A lone tryptophan, set on a strand beside a helix, marked the binding site on the target, a PDZ domain-containing protein from Pancrustacea. A 70-residue minibinder met this surface mainly through its second and third helices.

Target sequence: MLTKYPEAQGPDRRRYLGITMLTLTPSIMQELQSRGNMTNRFPPDLTHGILVWKIVVGSPAYQAGLQPGDIITHINNHDINSSRDVYKFLEGRGELSMTVVRNGQRYFVSVVPEE

Starting binder: SNRKMFEEIEKLVEAEDFDDALDLLAQLIFRMGDDSIDIARLEKFQFANDDPEAKKRKFKEYLKKVKEKL

Structure prediction before any mutation:
């Protein structure tokens, strides 16, 4: 039987990071700023990204130094506009080089997702 | 509204559009602001490699708990 091709059956294998993601829409960004106690001042040109809401202790994200409150803006120099973009990188292979905004500063975080 | 967003999430889960359902569900839970909701379950769904029927069942169980807090 020739029906075992991945696109016809079964899920793409998705690697593990160990974060809870929240897509930053304009309304979510406005809500975060209005709440005060979760506010990082966003860079003036921030339009999209993924908020790291929680991290699983011991996960690849934890070991790489990601922290709750981080905003992922790029992976491997590609813009990250939604959690969908992150999933696509998790279906590939290799190291992820993330651009992260933390307290108004940019950091580069390298993570190897778990197979 | 939160209830309208919840109904959209239910439709997405029924259609097995789980990634889109998860994206909206995270937004809904954030807007609800209810600390009693177990948001660690979102992470489990985001990285699960379950078959679609198992995913749908587990997702619906979690949605019942979220609905109680609406």
């Amino acid at each position: 039987m020739l029906t075992k091709y991945p696109e016809a059956q079964g899920p793409d294998r998705r690697r593990y990071l160990g974060i809870t993601m929240l897509t930053l829409t304009p309304s979510i960004m406005q809500e975060l700023q209005s709440r005060g106690n979760m506010t990082n001042r966003f860079p003036p040109d921030l339009t999209h990204g993924i908020l790291v809401w929680k991290i699983v202790v011991g996960s690849p994200a934890y070991q790489a130094g990601l922290q709750p409150g981080d905003i992922i803006t790029h992976i491997n120099n590609h813009d990250i506009n939604s959690s969908r973009d992150v999933y696509k990188f998790l279906e590939g292979r290799g190291e992820l080089s993330m651009t992260v905004v933390r307290n108004g500063q940019r950091y580069f975080v390298s993570v190897v997702p778990e197979e | 509204s939160n209830r309208k967003m919840f109904e959209e999430i239910e439709k997405l889960v029924e259609a097995e559009d789980f990634d889109d359902a998860l994206d909206l569900l995270a937004q809904l839970i954030f807007r609800m602001g209810d600390d009693s909701i177990d948001i660690a379950r979102l992470e489990k769904f985001q990285f699960a490699n379950d078959d679609p029927e198992a995913k749908k069942r587990k997702f619906k169980e979690y949605l019942k708990k979220v609905k109680e807090k609406l």

All structures and effects described here came from computation, not from experiment. Each step mutated the template, meaning the best design up to that point.

## Step 1: L42->S

The binder's L42, in helix 3, rested against the target's T20. The predicted affinity conferred by L42->S trailed that of the template by a wide margin. Serine made no lasting contact, and the binder's I29 lost the target's tryptophan, W53. Leucine's bulk probably helped seat both helices against the target's strands.

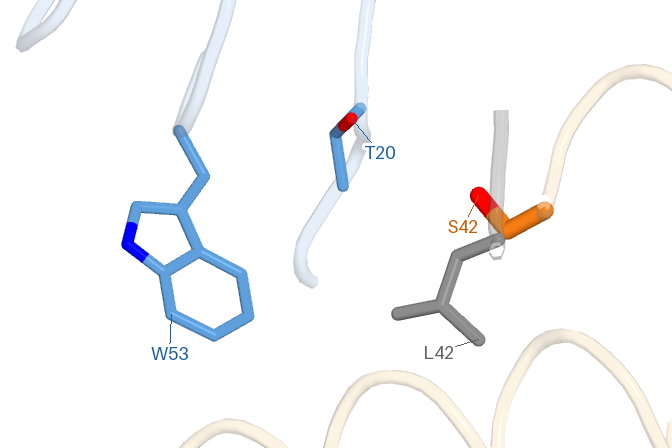
L42->S near T20 and W53, with the old side chain gray, the new one orange and target residues blue. Dashes in these pictures mark polar contacts in a single prediction; the text goes by what most predictions agree on, which may be fewer bonds.

## Step 2: Q46->A

A turn further along helix 3, Q46 lay against the target's M21 and Y87. Weaker binding was computed for Q46->A. Alanine reached neither partner, and the binder's I39 and L42 also lost their contacts, suggesting that glutamine steadied the whole helix.

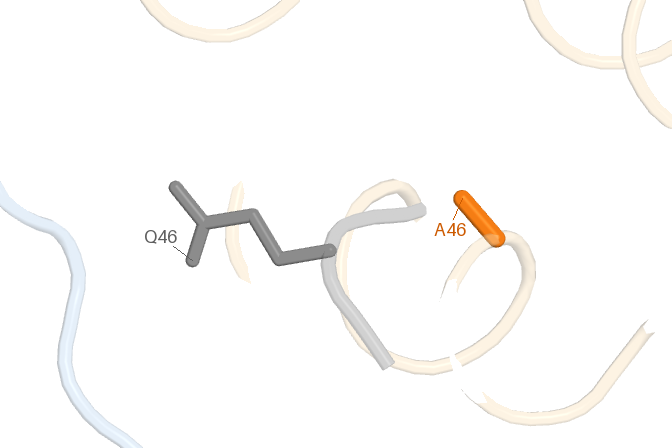
Q46->A, with the old binder laid onto the new pose and no target residue near enough to draw.

## Step 3: R31->F

R31, in binder helix 2, formed a hydrogen bond with the target's S27. When R31->F was tried, modelled binding rose, and the mutant became the template. The ring lay along S27, I28 and E31 of the target helix. Covering this partly nonpolar surface was apparently worth more than the hydrogen bond.

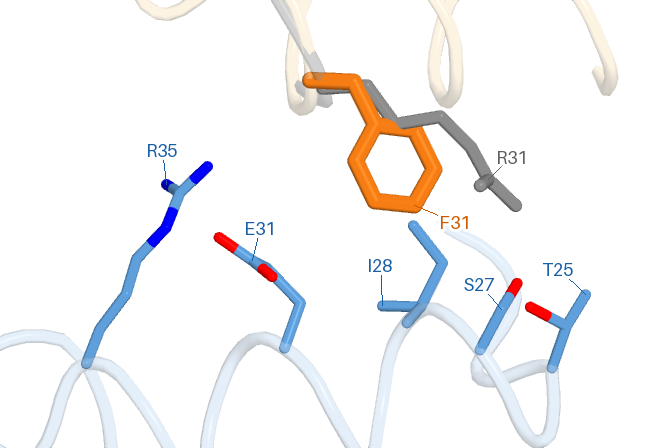
R31->F beside the target's S27, I28 and E31.

## Step 4: N49->E

In the loop after binder helix 3, N49 was hydrogen-bonded to the backbone of the target's R14. N49->E was predicted to be unfavorable for binding. Glutamate found no stable partner, the binder shifted, and its I29 and I39 left the target's W53. Asparagine can donate a hydrogen bond whereas a carboxylate cannot, which may explain the loss.

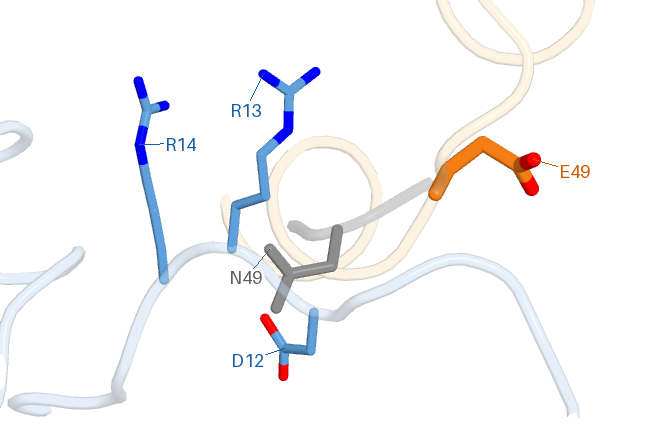
N49->E near the target's D12, R13 and R14.

## Step 5: F30->L

F30 of binder helix 2 nestled among the target's L22, I28, E31, L32, R35 and W53. With F30->L, predicted affinity worsened. Leucine kept the backbone hydrogen bond to R35 but no longer pressed against that residue or L22. The smaller side chain seemed to underfill this largely hydrophobic pocket.

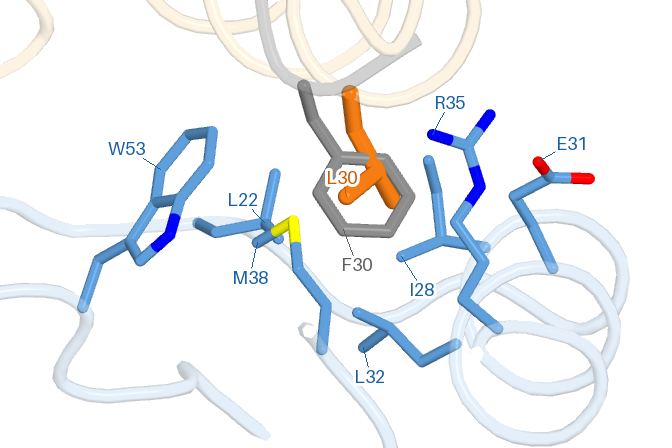
F30->L among the target's L22, I28, L32, R35 and W53.

## Step 6: D19->G, Q27->R, F30->Y and N49->D

In binder helix 2, D19 formed a salt bridge with the target's R14 and touched Y87, Q27 met the target's I28, and F30 filled the pocket. The loop residue N49 held the backbone of the same R14. The affinity expected from these four mutations fell far below the template's.

No reliable binding pose emerged, so contacts could not explain the result. A lost salt bridge or a hydroxyl in the pocket might have contributed, but neither was tested alone.

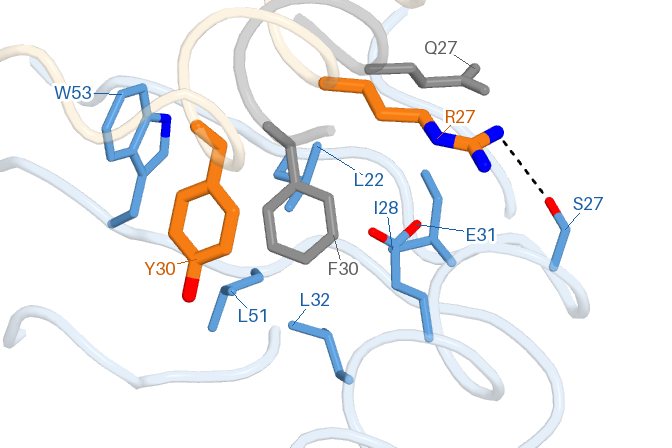
F30->Y and Q27->R with the target's L22, S27, I28 and W53.

## Step 7: A26->Y, F31->Y, L42->V and E43->Q

On binder helix 2, A26 grazed the target's M21, L22 and W53, while F31 covered the target helix. On helix 3, L42 met the target's T20, and E43 hydrogen-bonded to its Y16 and touched G18, I19 and V56. Much weaker binding was computed for the combination.

Y26 reached the target's T20, and Q43 bonded to T20 and the I19 backbone. Y31 bonded to the target's S27 but covered less of the helix, and V42 lost contact. Shortening residue 42 may have hurt as in step 1, though its share was not isolated.

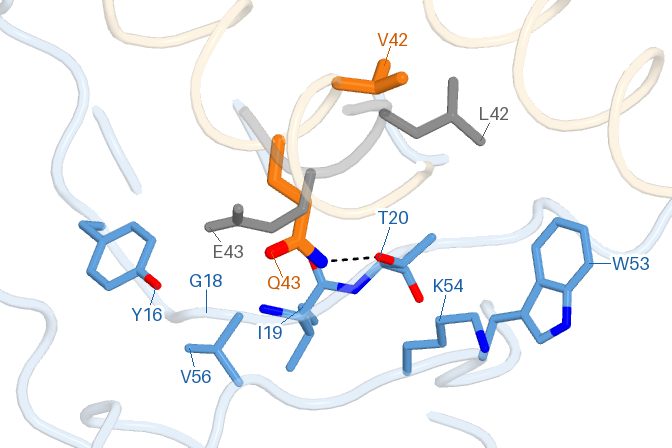
E43->Q and L42->V near the target's Y16, I19, T20 and V56.

## Step 8: A26->M

The binder's A26, only just in reach of the target's M21, L22 and W53, was next mutated alone. With A26->M, modelled binding held about steady, and the template was retained. Methionine reached the target's T20 and W53, but the binder's L42 and I29 lost those same partners. The new packing apparently just replaced the old.

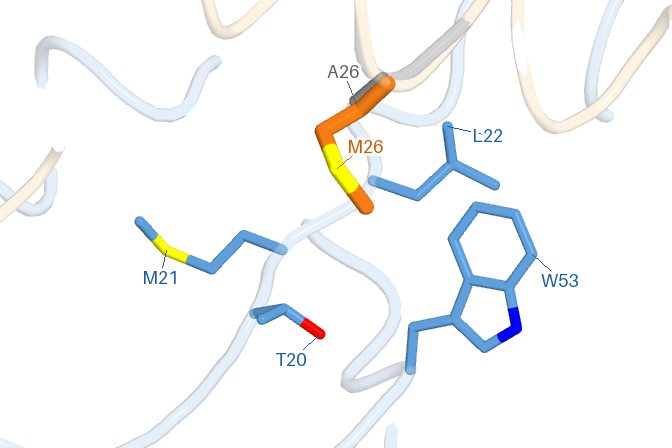
A26->M facing the target's T20, M21, L22 and W53.

## Step 9: I29->Y, F30->I, Q46->Y and F47->V

The binder's I29 and F30 shared the target's W53, while Q46 hydrogen-bonded with the target's R14 and M21. The loop residue F47 lay against the target's Y16, L17, I19 and L90. Together the mutations were predicted to be strongly unfavorable for binding.

Neither tyrosine held a contact, I30 touched less of the pocket, and V47 sat by the target's R14, R15 and Y16. The binder moved, bringing its D19 near the like-charged target residue E91. Reshaping so many packing residues at once probably spoiled the fit.

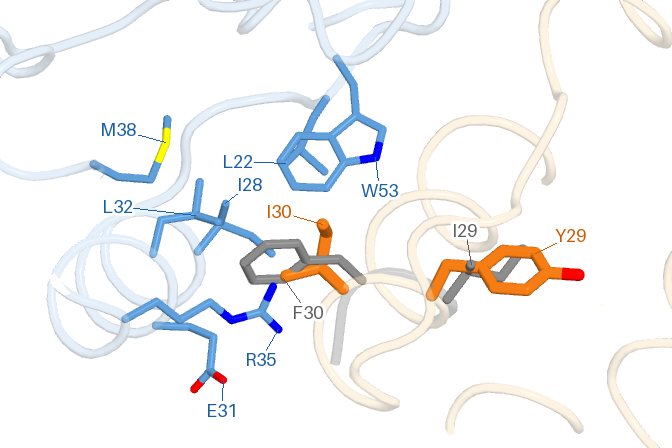
F30->I and I29->Y near the target's L22, I28, L32 and W53.

## Step 10: I39->T

I39, in binder helix 3, leaned on the target's T20, W53 and K54. Predicted affinity was roughly maintained after I39->T, which was not carried forward. Threonine touched only K54 but formed a hydrogen bond to it, which plausibly offset the lost nonpolar contact.

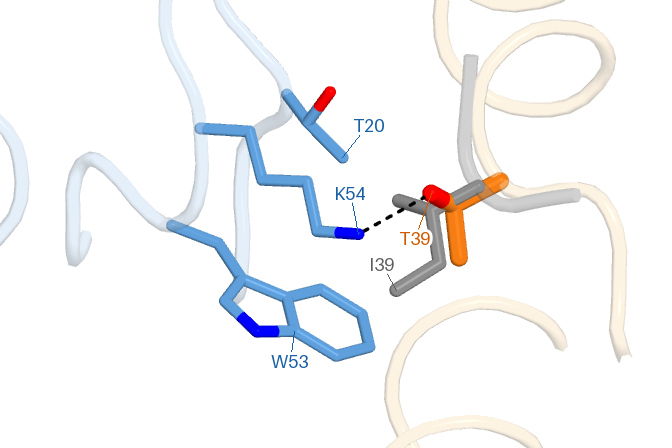
I39->T beside the target's T20, W53 and K54.

## Step 11: D23->E, G33->Q, A40->E and A48->K

D23, in binder helix 2, hydrogen-bonded to the target's T23 and S83. A40 in helix 3 and the loop residues G33 and A48 had no regular partners. The predicted affinity conferred by the four mutations exceeded that of the template, and all were carried forward.

E23 lay against the target's T23 and bonded to it and to the S83 backbone. Q33 bonded to the target's E31 and touched R35. E40 and K48 formed salt bridges with the target's K54 and E91, respectively, although K48 also sat against the positive R14 and the binder's E43 lost the target's Y16. Longer polar side chains probably helped by reaching complementary groups around the rim, but none could be credited individually.

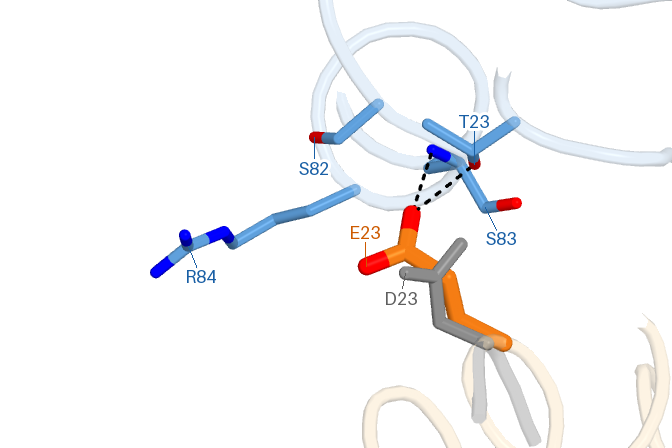
D23->E near the target's T23, S82, S83 and R84.

## Step 12: D19->Y, L22->Y, E43->F and K48->N

In the new template, D19 and K48 paired with the target's R14 and E91. The binder's L22, in helix 2, skimmed the target's Y87, and E43 touched the target's V56. Computation gave far weaker binding for this set.

Y19 hydrogen-bonded to R14 and F43 met the target's Y16, but Y22 made only marginal contact and N48 none that lasted. The binder shifted, loosening the hold of its E23. Added aromatic surface seemingly could not replace the lost charge pairs.

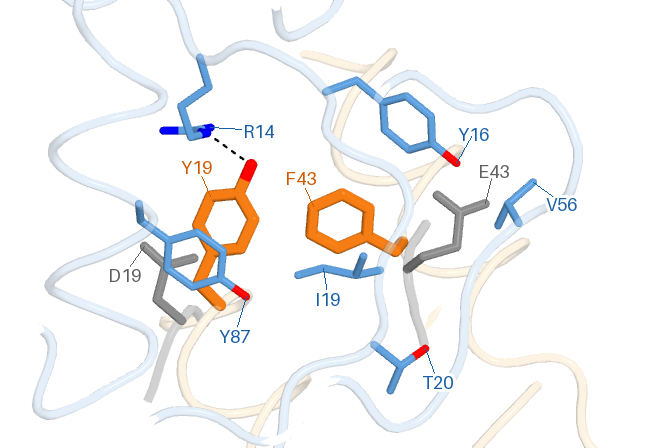
D19->Y and E43->F with the target's R14, Y16, V56 and Y87.

## Step 13: D19->W, E23->Q, A26->F and K48->Q

The binder's salt-bridging D19 and K48 were replaced again, now along with E23, which held the target's T23 and S83, and A26, which brushed its M21, L22 and W53. When these mutations were tried, modelled binding dropped sharply.

In a displaced pose, W19 spread over the target's R14, M21, S83 and Y87, and F26 met its T20. Q23 touched S83 without hydrogen bonding, and Q48 was disengaged. Trading charge for bulk was again a likely cause, although the mutations could not be separated.

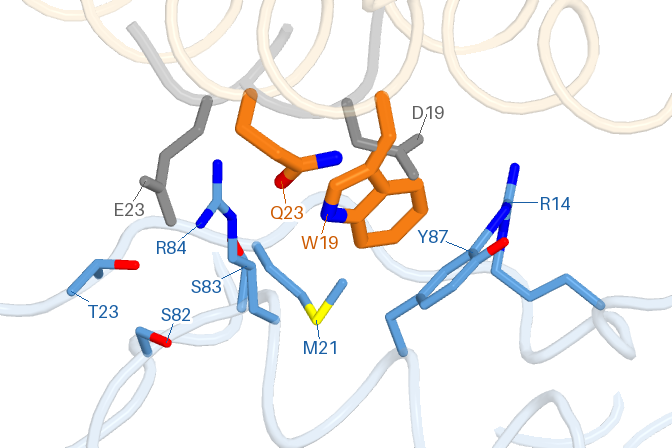
D19->W and E23->Q with the target's R14, T23, S83 and Y87.

## Step 14: Q33->R

The binder's loop residue Q33 hydrogen-bonded to the target's E31 and rested on R35. Q33->R was predicted to be about neutral for binding and was not kept. Arginine formed a salt bridge with E31 but placed its charge beside R35, so attraction and repulsion may have cancelled.

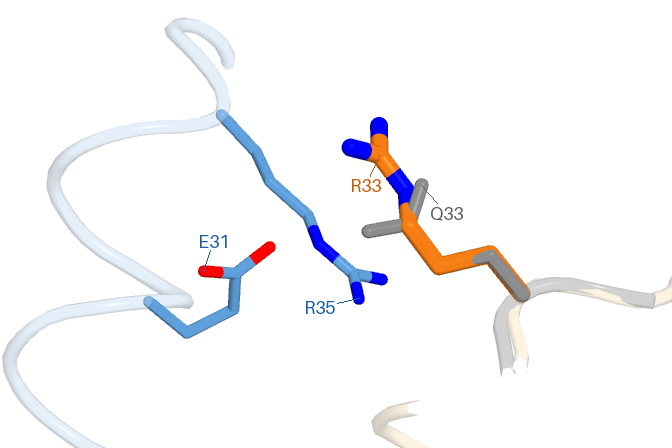
Q33->R beside the target's E31 and R35.

## Step 15: K44->R

K44, in binder helix 3, had no persistent contact with the target. After K44->R, computed affinity was essentially maintained, and the template stood. Arginine found no partner either, as might be expected of a charge-preserving change outside the interface.

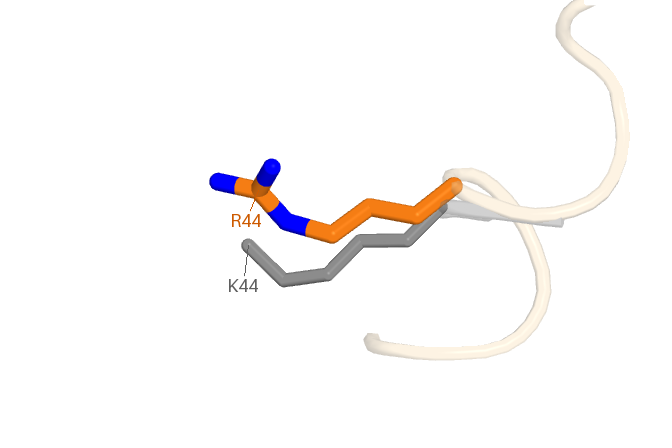
K44->R, with no target residue close enough to be drawn.

## Step 16: I29->M

I29, in binder helix 2, sat against the target's W53. The affinity predicted for I29->M lagged far behind the template's. Methionine scarcely reached the indole ring, and the binder's E23 and Q27 also lost contacts. Branched isoleucine may have braced the helix in a way that flexible methionine could not.

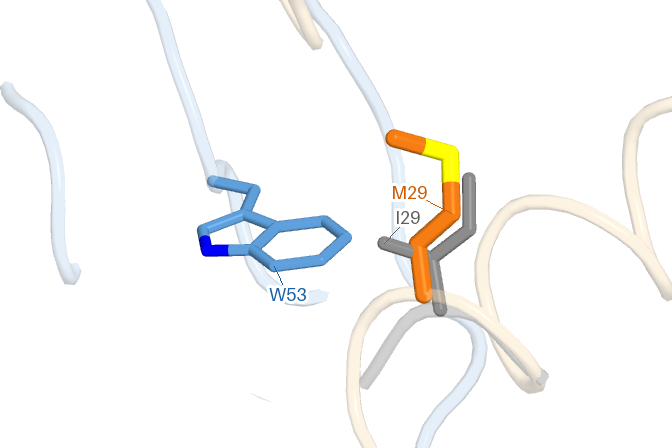
I29->M beside the target's W53.

## Step 17: E23->Y

The binder's E23 linked the target's T23 and the backbone of S83. Much weaker binding was computed for E23->Y. The binder could not be placed with confidence, leaving no contacts to interpret. The ring was perhaps too bulky for a polar niche that had accepted both aspartate and glutamate.

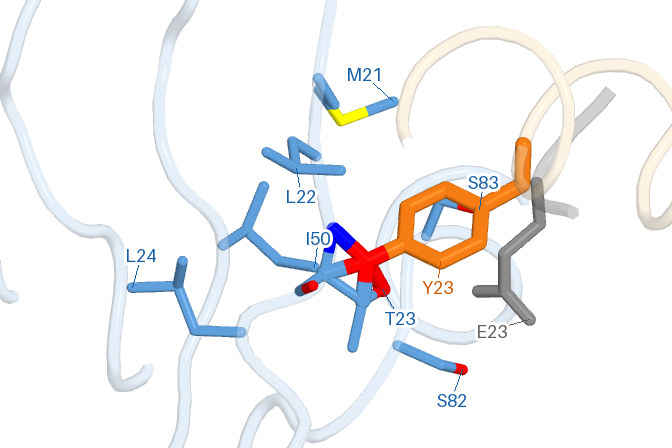
E23->Y near the target's T23, S82 and S83.

## What the predictions favored

The best design came from step 11 and carried D23->E, R31->F, G33->Q, A40->E and A48->K. Its interface was modelled with confidence, and it was predicted to bind better than the starting design.

Final binder: SNRKMFEEIEKLVEAEDFDDALELLAQLIFFMQDDSIDIERLEKFQFKNDDPEAKKRKFKEYLKKVKEKL

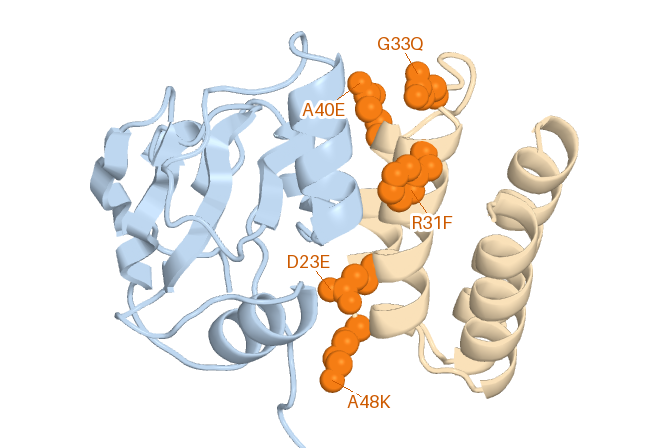
The final complex, with the target pale blue, the binder pale orange and side chains that differ from the start as orange spheres.

The predictions favored a closely fitted hydrophobic center: phenylalanine at binder position 30 in the pocket beside the target's W53, isoleucine at 29 against that tryptophan, phenylalanine at 31 along the target helix, and leucine at 42 over its T20. Glutamine at 46 and asparagine at 49 were preferred to their replacements, whereas positions 26, 33, 39 and 44 each tolerated a single mutation without gain.

Around this center, the favored binder offered polar partners to the target: acids at 19 for R14, at 23 for T23 and S83, and at 40 for K54, with glutamine at 33 for E31 and lysine at 48 for E91. Support for these came mostly from combined mutations. The predictions argued against shrinking the residues at 30, 42 or 46, giving up isoleucine at 29, and replacing the rim's acids with aromatic rings.